Designing a minibinder for a phosphoesterase

The target is a phosphoesterase from Thermodesulfobacteriota.

Target sequence: MKKIAVLSDTHFNTLSEATALVEHLLTSCFSSVDAVIHAGDLVHPELGLLFDGLPFYSVQGNMDCSQPGVPLQRILTIESWRIGVVHGWGPKDDLEQRMLEHFAPAHLDCLIYGHSHHPICHRVGGILVVNPGSAADRRSEPWHSVALLHVGETLEAEIINIDAL

Starting binder sequence: SLAQQLARQFQALMREGEREVAKEPDQGDPDVLKFKSEMQQLLRIFEENMRKVQRGENVADALKDMKIAVFLLARAIRRFKRQMREKRARQ

Structure prediction before any mutation:
């Protein structure tokens, strides 16, 4: 079984700010993860350095500058599961439905998106849908959050309230 | 100065990292390439913040980020050395 760290909308202003949070996560809920997925709005393009050599898969969010090797969307295959990653765009109303429609031809097993800062973890028509929320910018949410993706014979995810760690 | 001390530490770590890379027979190894890329990214971060210090811009924050770059480079070197030892042990 693989454990995948899932983040989005971190919006860090300085490297030192980001380092403190990531170190905390790596010593708690992200201990022993095999890779990291970031669904956009990093904002520091070097954020992957903080994850100490772990594979780091990111997509460009609305607040990100274009970077080589960081696409607007990804389809990852992990243990034969097809995982789509996109930041998302437009109004928060029906955001999930629009992202699912966007990826409909890809026949995903899992969709990961961000943009709303609102954590989501549920299934829609057999597709596992995950929005990790934000670890640093919770907006109106009661807490800051991330997600874990558990990849093995089954595909499951959980939202983690990181203010309780 | 603190900036000069950090620069000396960072340079020493960069030389150590380069020596560790030079030991590896397979320069195309994905772990070697990733480590080389990490060193270059950390160098860019360190130099950018050194320039801020030299210009008197956000000096306290820039020095803090330089300290972080030193820490991250040291950690990356330790990880790289461990990875290469483990690969040799599997041979």
């Amino acid at each position: 079984m693989k454990k995948i760290a899932v983040l989005s909308d971190t919006h860090f202003n300085t490297l030192s700010e980001a380092t403190a949070l990531v170190e905390h996560l790596l010593t708690s809920c992200f201990s022993s993860v095999d890779a990291v997925i970031h669904a956009g709005d990093l904002v520091h393009p070097e954020l992957g350095l903080l994850f100490d050599g772990l594979p780091f898969y990111s997509v460009q969010g609305n607040m990100d500058c274009s970077q080589p090797g960081v696409p607007l969307q990804r389809i990852l295959t992990i243990e034969s599961w097809r995982i789509g990653v996109v930041h998302g765009w437009g109004p928060k109303d029906d955001l999930e439905q629009r992202m699912l429609e966007h990826f409909a031809p890809a026949h995903l097993d899992c969709l990961i998106y961000g943009h709303s800062h609102h954590p989501i973890c549920h299934r829609v028509g057999g597709i596992l849908v995950v929005n990790p929320g934000s670890a640093a910018d919770r907006r109106s949410e009661p807490w800051h959050s991330v997600a874990l993706l558990h990849v093995g014979e089954t595909l499951e995810a959980e939202i983690i309230n990181i203010d309780a760690l | 100065s603190l900036a000069q001390q950090l620069a000396r530490q960072f340079q020493a770590l960069m030389r150590e990292g380069e020596r560790e890379v030079a030991k590896e027979p397979d320069q195309g190894d994905p772990d070697v390439l990733k480590f080389k890329s990490e060193m270059q990214q950390l160098l860019r971060i360190f130099e950018e913040n050194m320039r801020k210090v030299q210009r008197g811009e956000n000096v306290a924050d820039a020095l803090k980020d330089m300290k972080i770059a030193v820490f991250l480079l040291a950690r990356a070197i330790r990880r790289f050395k461990r990875q290469m030892r483990e690969k040799r042990a599997r041979q």

Every structure and outcome described here is predicted by computation, and none is measured.

Step 1. Problem: In the binder, E38 on helix 2 rests on target L49, while on helix 3 L72 touches target L50, and R79 contacts target G53 and forms a salt bridge with target D52. What do E38W, L72A and R79K do together? Solution: The variant ranks worse than the starting design, with no reliable placement on the target. Shrinking L72 may remove useful hydrophobic contact, but the three effects cannot be separated.

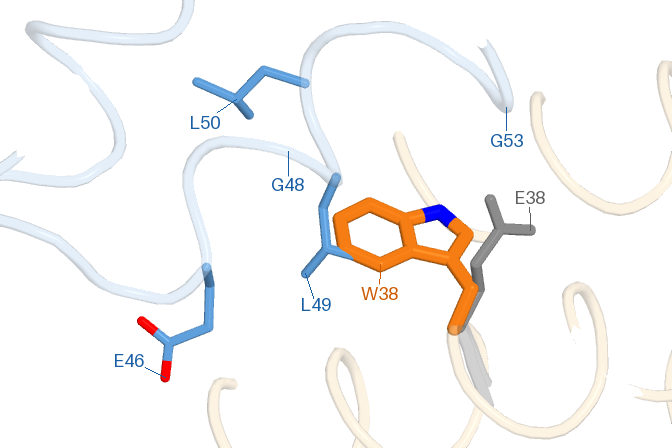
E38W overlaid on the earlier pose, with the old side chain gray, the new one orange and target residues, including L49 and L50, blue. Here and below, any dashes link polar atoms that lie close in one sampled model; some don't hold up in repeat predictions, and the text doesn't count them.

Step 2. Problem: Binder R75, on helix 3, makes a salt bridge with target D52 and a hydrogen bond to the backbone of target L50. How does R75M fare? Solution: Computed binding goes down, and the binder's position becomes uncertain. Methionine is long but lacks arginine's charge and hydrogen-bond donors, so those polar links probably matter.

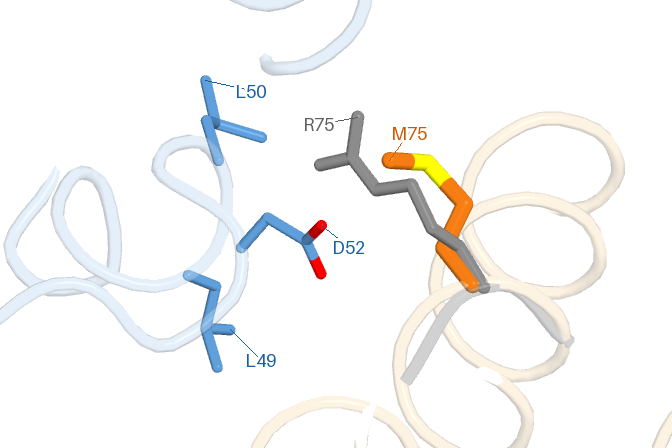
R75M overlaid on the earlier pose, beside target L49, L50 and D52.

Step 3. Problem: Binder L42, on helix 2, lies against target L49. What comes of L42W? Solution: The ranking stays about the same, and leucine is kept. Tryptophan still touches target L49, but binder I45 loses target L15, and binder L72 and R75 lose their links to target L50. Whatever the larger ring adds may be offset by these losses.

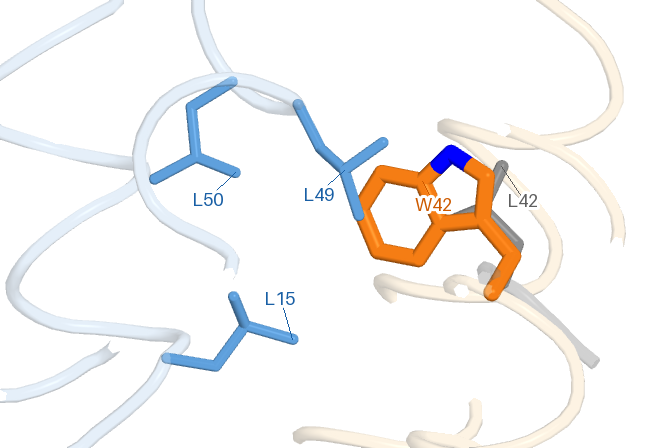
L42W near target L15, L49 and L50.

Step 4. Problem: Binder D65, on helix 3, touches target L15 and hydrogen-bonds to the backbone of target S16. What is the effect of D65W? Solution: It is predicted to impair binding severely, and no convincing complex emerges. A bulky ring presumably cannot replace a small hydrogen-bond acceptor against the target's backbone.

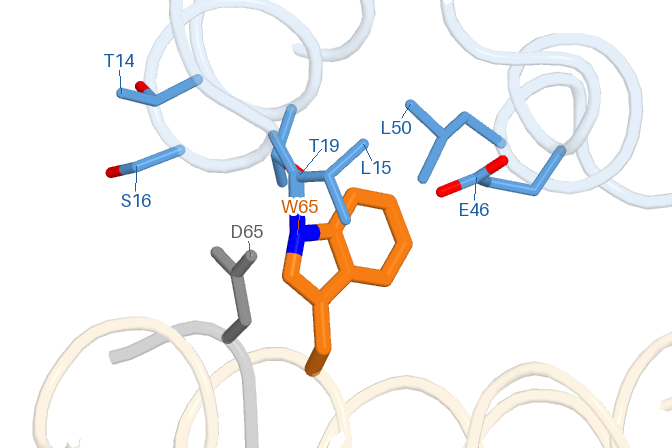
D65W with target residues including T14, L15 and S16.

Step 5. Problem: With binder D65 still against target L15 and bonded to the backbone of target S16, what does D65E do? Solution: This variant ranks far better and becomes the parent sequence, on which the next substitution is made. E65 contacts target T14 and L15, and hydrogen-bonds to the backbones of target L15 and S16 and to the S16 side chain. Binder Q41 gains a hydrogen bond to target E46, while binder I45 and I68 lose contact with target L15. The extra methylene probably lets the carboxylate reach donors that aspartate cannot engage together.

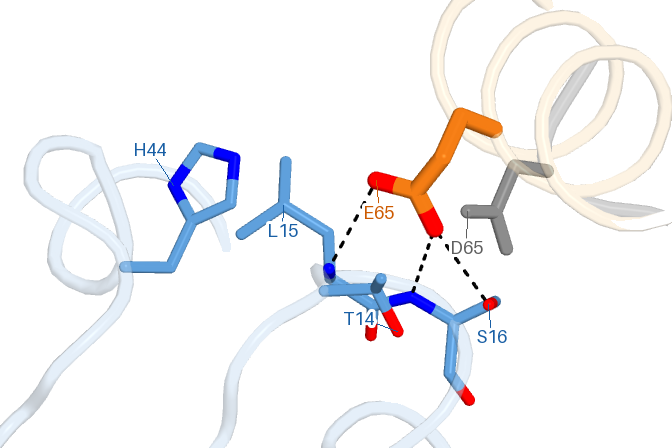
D65E beside target T14, L15, S16 and H44.

Step 6. Problem: Binder E65 now hydrogen-bonds to target L15 and S16. What happens when E65Q turns its acid into an amide? Solution: Computed binding drops sharply, leaving no dependable pose. Glutamine has the same reach, but is neutral and trades an acceptor oxygen for a donor group. The site appears to need the carboxylate as well as the length.

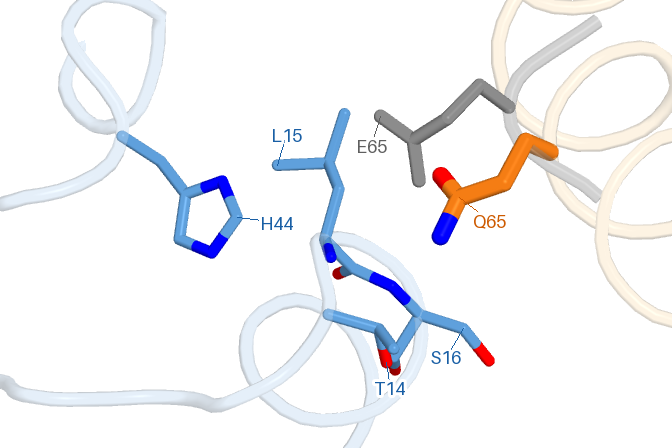
E65Q beside target T14, L15, S16 and H44.

Step 7. Problem: Binder K34, on helix 2, touches G53 in a target loop. How does the charge reversal K34E rank? Solution: It ranks lower than the parent sequence. The glutamate keeps no lasting contact with the target, perhaps because the acidic target D52, next to G53, repels it.

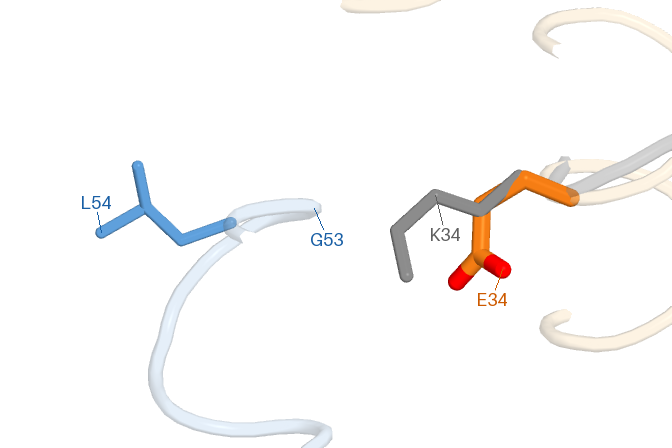
K34E near target G53 and L54.

Step 8. Problem: Binder K64, on helix 3, grazes target S16. What follows from K64S? Solution: Computed binding is essentially unchanged, and the parent sequence stays. Serine also just brushes target S16, suggesting that neither side chain contributes much.

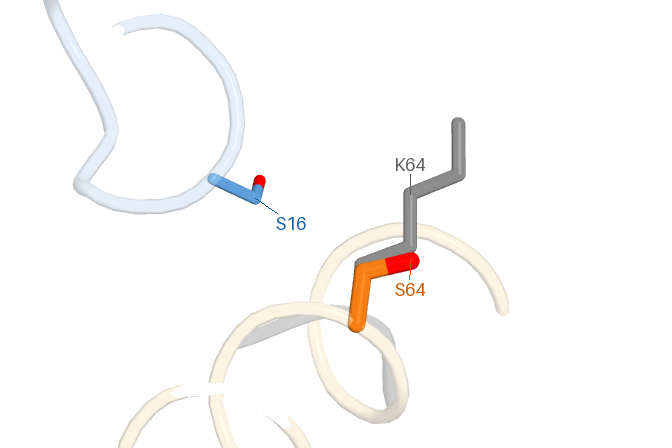
K64S beside target S16.

Step 9. Problem: Binder E38 rests on target L49. What does removing its charge with E38Q do? Solution: The substitution is computed to be strongly unfavorable. Q38 still touches target L49, binder I45 gains contact with target H44, and binder K34 loses target G53. These modest changes do not explain so large a drop.

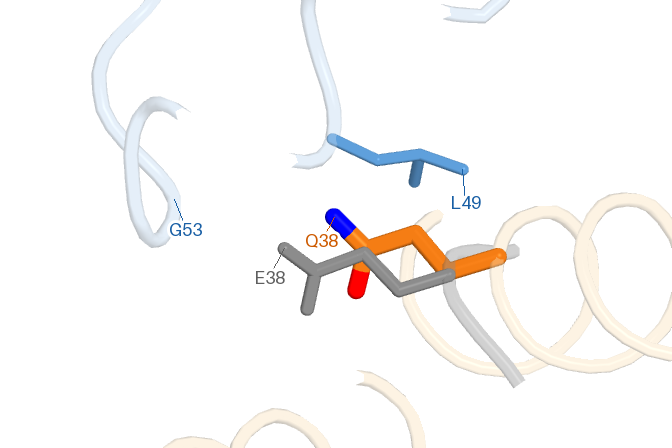
E38Q near target L49 and G53.

Step 10. Problem: Binder Q41, on helix 2, contacts target E46 and L49 and hydrogen-bonds to the former. Where does Q41S rank? Solution: It ranks higher and joins D65E in the parent sequence. Serine keeps both the hydrogen bond and the contact with target L49. A short hydroxyl side chain may make that bond with less crowding and less flexibility to give up.

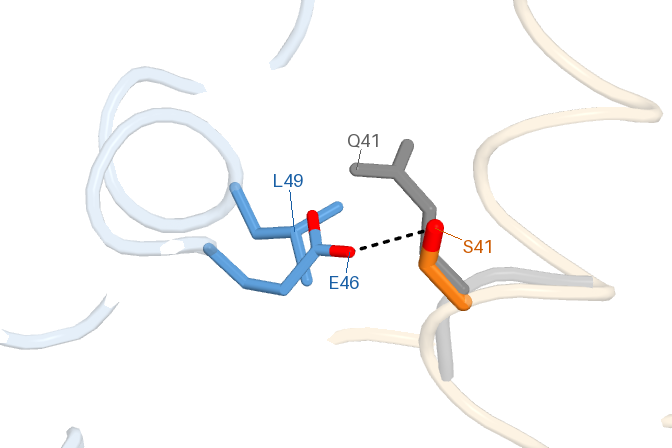
Q41S beside target E46 and L49.

Step 11. Problem: Binder E65 sits against target T14 and L15, besides hydrogen-bonding to target L15 and S16. How does the nonpolar E65L fare? Solution: The design ranks far worse and cannot be placed with confidence. Leucine might suit the neighboring target L15, but its side chain makes no hydrogen bonds, which seem to be this position's main contribution.

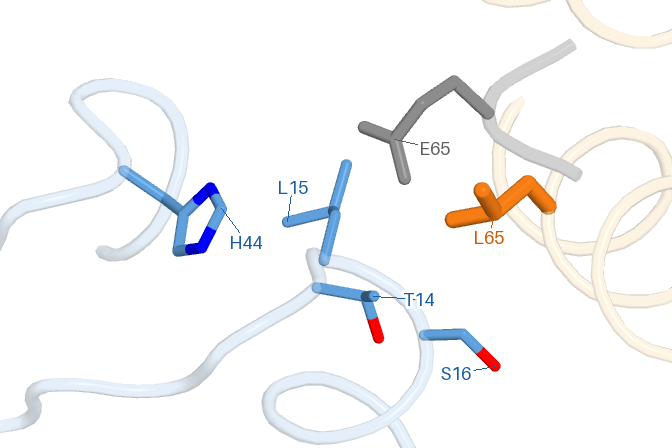
E65L beside target T14, L15, S16 and H44.

Step 12. Problem: Binder L72 meets L50 on a target helix. What is the result of L72N? Solution: Computed binding falls steeply, with no well-defined complex. Asparagine is close to leucine in size but polar, and burying its amide against a hydrophobic side chain is probably costly.

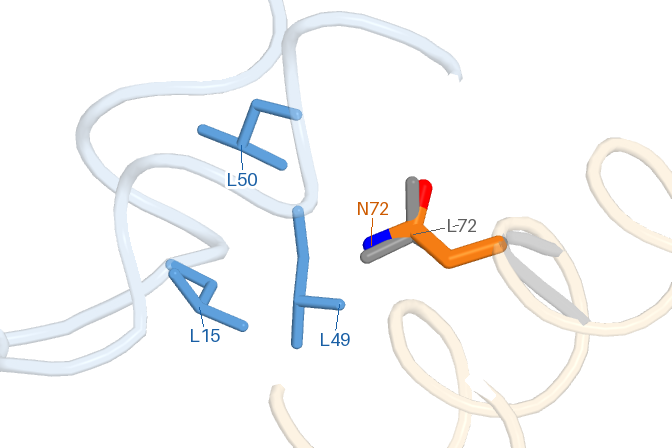
L72N overlaid on the earlier pose, near target L15, L49 and L50.

Step 13. Problem: Binder S41 bonds to target E46, binder E65 bonds to target L15 and S16, and binder F71 on helix 3 skims target E23. What do S41E, E65Q and F71A do together? Solution: They rank far lower, and the pose is unresolved. E65Q, already damaging alone, could be enough, and S41E may add repulsion from target E46. The part played by F71A is unknown.

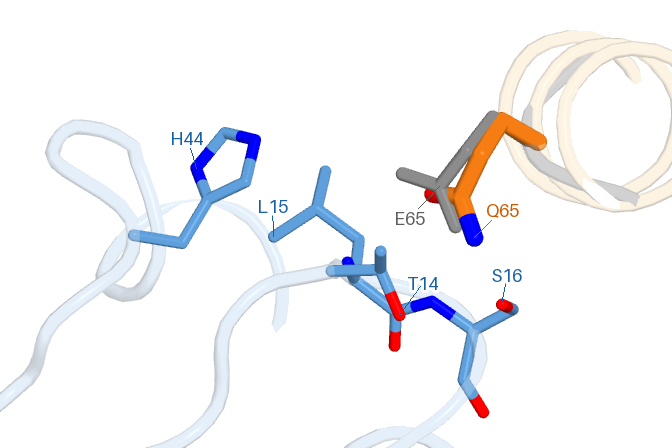
E65Q overlaid on the earlier pose, near target T14, L15 and S16.

Step 14. Problem: Binder E38 and L72 touch target L49 and L50 respectively, while binder E65 holds target L15 and S16. What if E38D, E65G and L72V shorten all three? Solution: The set is predicted to impair binding greatly and yields no trustworthy arrangement. Glycine removes the carboxylate and tends to destabilize helices, making it a plausible cause, though the other two may contribute.

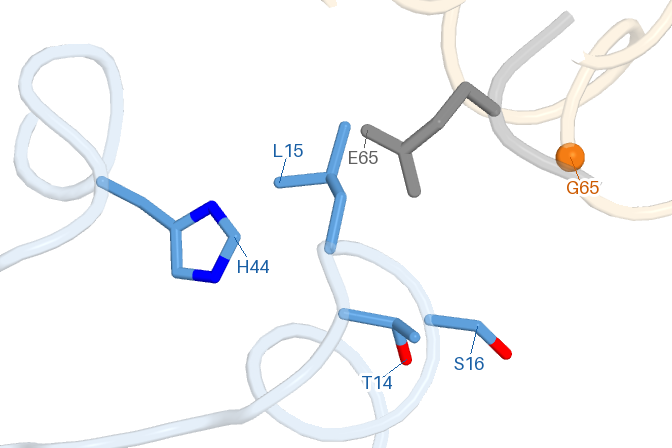
E65G beside target T14, L15, S16 and H44.

Step 15. Problem: Binder K34 touches target G53, binder E38 touches target L49, and binder R79 pairs with target D52. What comes of K34L, E38Q and R79K? Solution: Computed binding goes up, and all three enter the parent sequence. The binder shifts, and Q38 hydrogen-bonds to the backbone of target P45 while contacting target P45, E46 and L49. L34 only grazes target P45 and the P68 to V70 loop, and K79 brushes target L49. Binder P30, L33 and S37 gain contacts with target G69, P68 and P45 respectively. In exchange, binder L42 leaves target L49, and target E46 loses its contact with binder I45 and its salt bridge with binder R44. Since E38Q alone ranks far worse in step 9, glutamine's value seems to depend on its neighbors and the new pose, and no single substitution can take the credit.

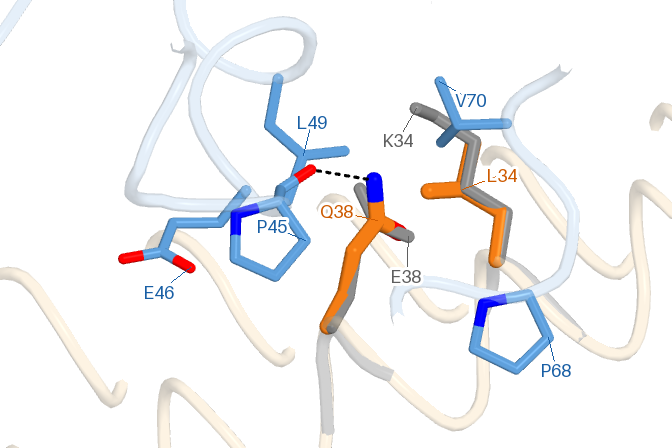
E38Q and K34L, with the old binder overlaid on the new pose, near target P45, E46, L49, P68 and V70.

Step 16. Problem: Binder S41 touches target P45 and bonds to target E46, binder K64 skims target S16, and binder E65 bonds to target L15 and S16. How do S41H, K64L and E65I fare? Solution: The variant ranks far worse, without a credible docking position. Isoleucine cannot make glutamate's hydrogen bonds, and histidine may crowd the space serine fits, but neither effect is isolated.

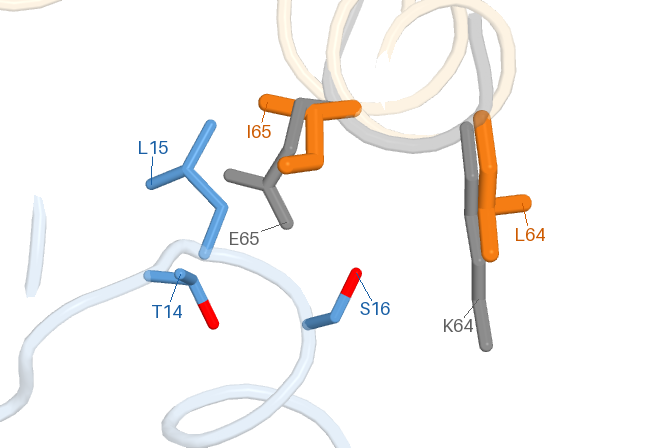
E65I and K64L overlaid on the earlier pose, beside target T14, L15 and S16.

Step 17. Problem: Along binder helix 2, S37 touches target P45, Q38 bonds to that proline's backbone, and L42 touches target E46. What do S37M, Q38H and L42R do? Solution: Together they are computed to be highly unfavorable, and the binding geometry is uncertain. Arginine could in principle pair with target E46, but three bulkier side chains may crowd this face and disrupt the backbone bond.

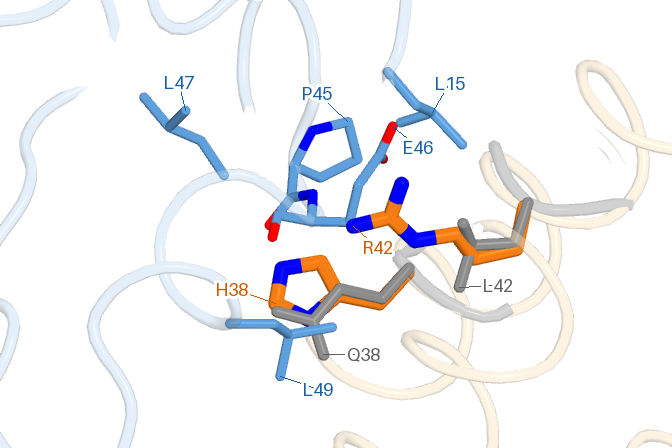
Q38H and L42R overlaid on the earlier pose, near target P45, E46 and L49.

Step 18. Problem: Binder I45 on helix 2 and I68 on helix 3 both touch target L15, I68 also meets target S16, and binder L72 lies against target L49 and L50. What is the effect of I45L, I68T and L72M? Solution: The design ranks far lower, so the parent sequence stands. All three new side chains touch target L15, and M72 also reaches target E46, L49 and L50. However, T68 lacks the contact with target S16, and binder S37 loses target P45. Close fit may matter more than broad reach, though the responsible substitution is unclear.

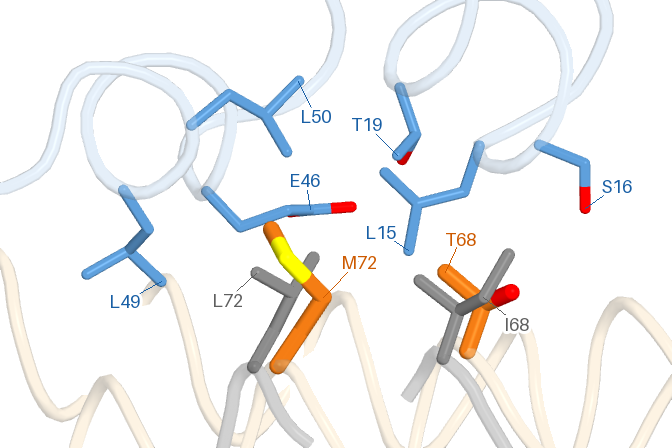
L72M and I68T among target L15, S16, T19, E46, L49 and L50.

The best design overall comes from step 15. It carries K34L, E38Q, Q41S, D65E and R79K, ranks far better than the start, and has a confidently predicted interface.

Final binder sequence: SLAQQLARQFQALMREGEREVAKEPDQGDPDVLLFKSQMQSLLRIFEENMRKVQRGENVADALKEMKIAVFLLARAIRKFKRQMREKRARQ

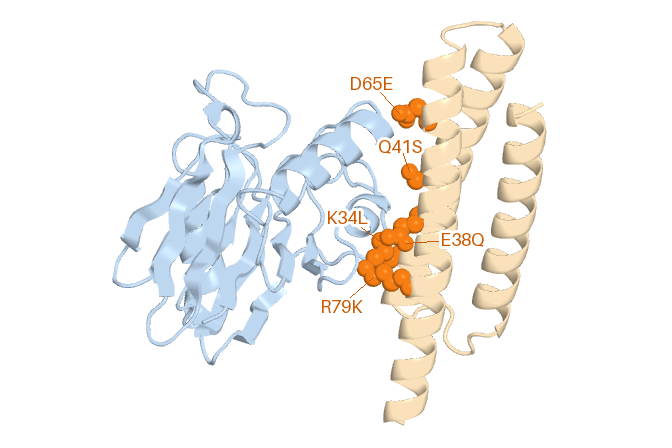
The final complex, with the target pale blue, the binder pale orange and side chains that differ from the start as orange spheres.

What does this target want from a binder? Above all, the predictions favor glutamate at binder position 65, hydrogen-bonded to target L15 and S16. Aspartate appears too short, and every variant with an uncharged residue there ranks far worse. Elsewhere on helix 3, they favor leucine at 72 against target L49 and L50, and arginine at 75 paired with target D52. The best design also keeps isoleucines at 45 and 68 against target L15.

On helix 2, the predictions favor a small hydrogen-bond donor, serine, at 41 facing target E46. Glutamine at 38, bonded to the backbone of target P45, is favored only as tested with K34L and R79K in a binder carrying S41, where binder P30, L33 and S37 also meet the target's loops. They argue against replacing the carboxylate at 65, putting a polar amide at 72, removing the positive charge at 75 or placing an acid at 34.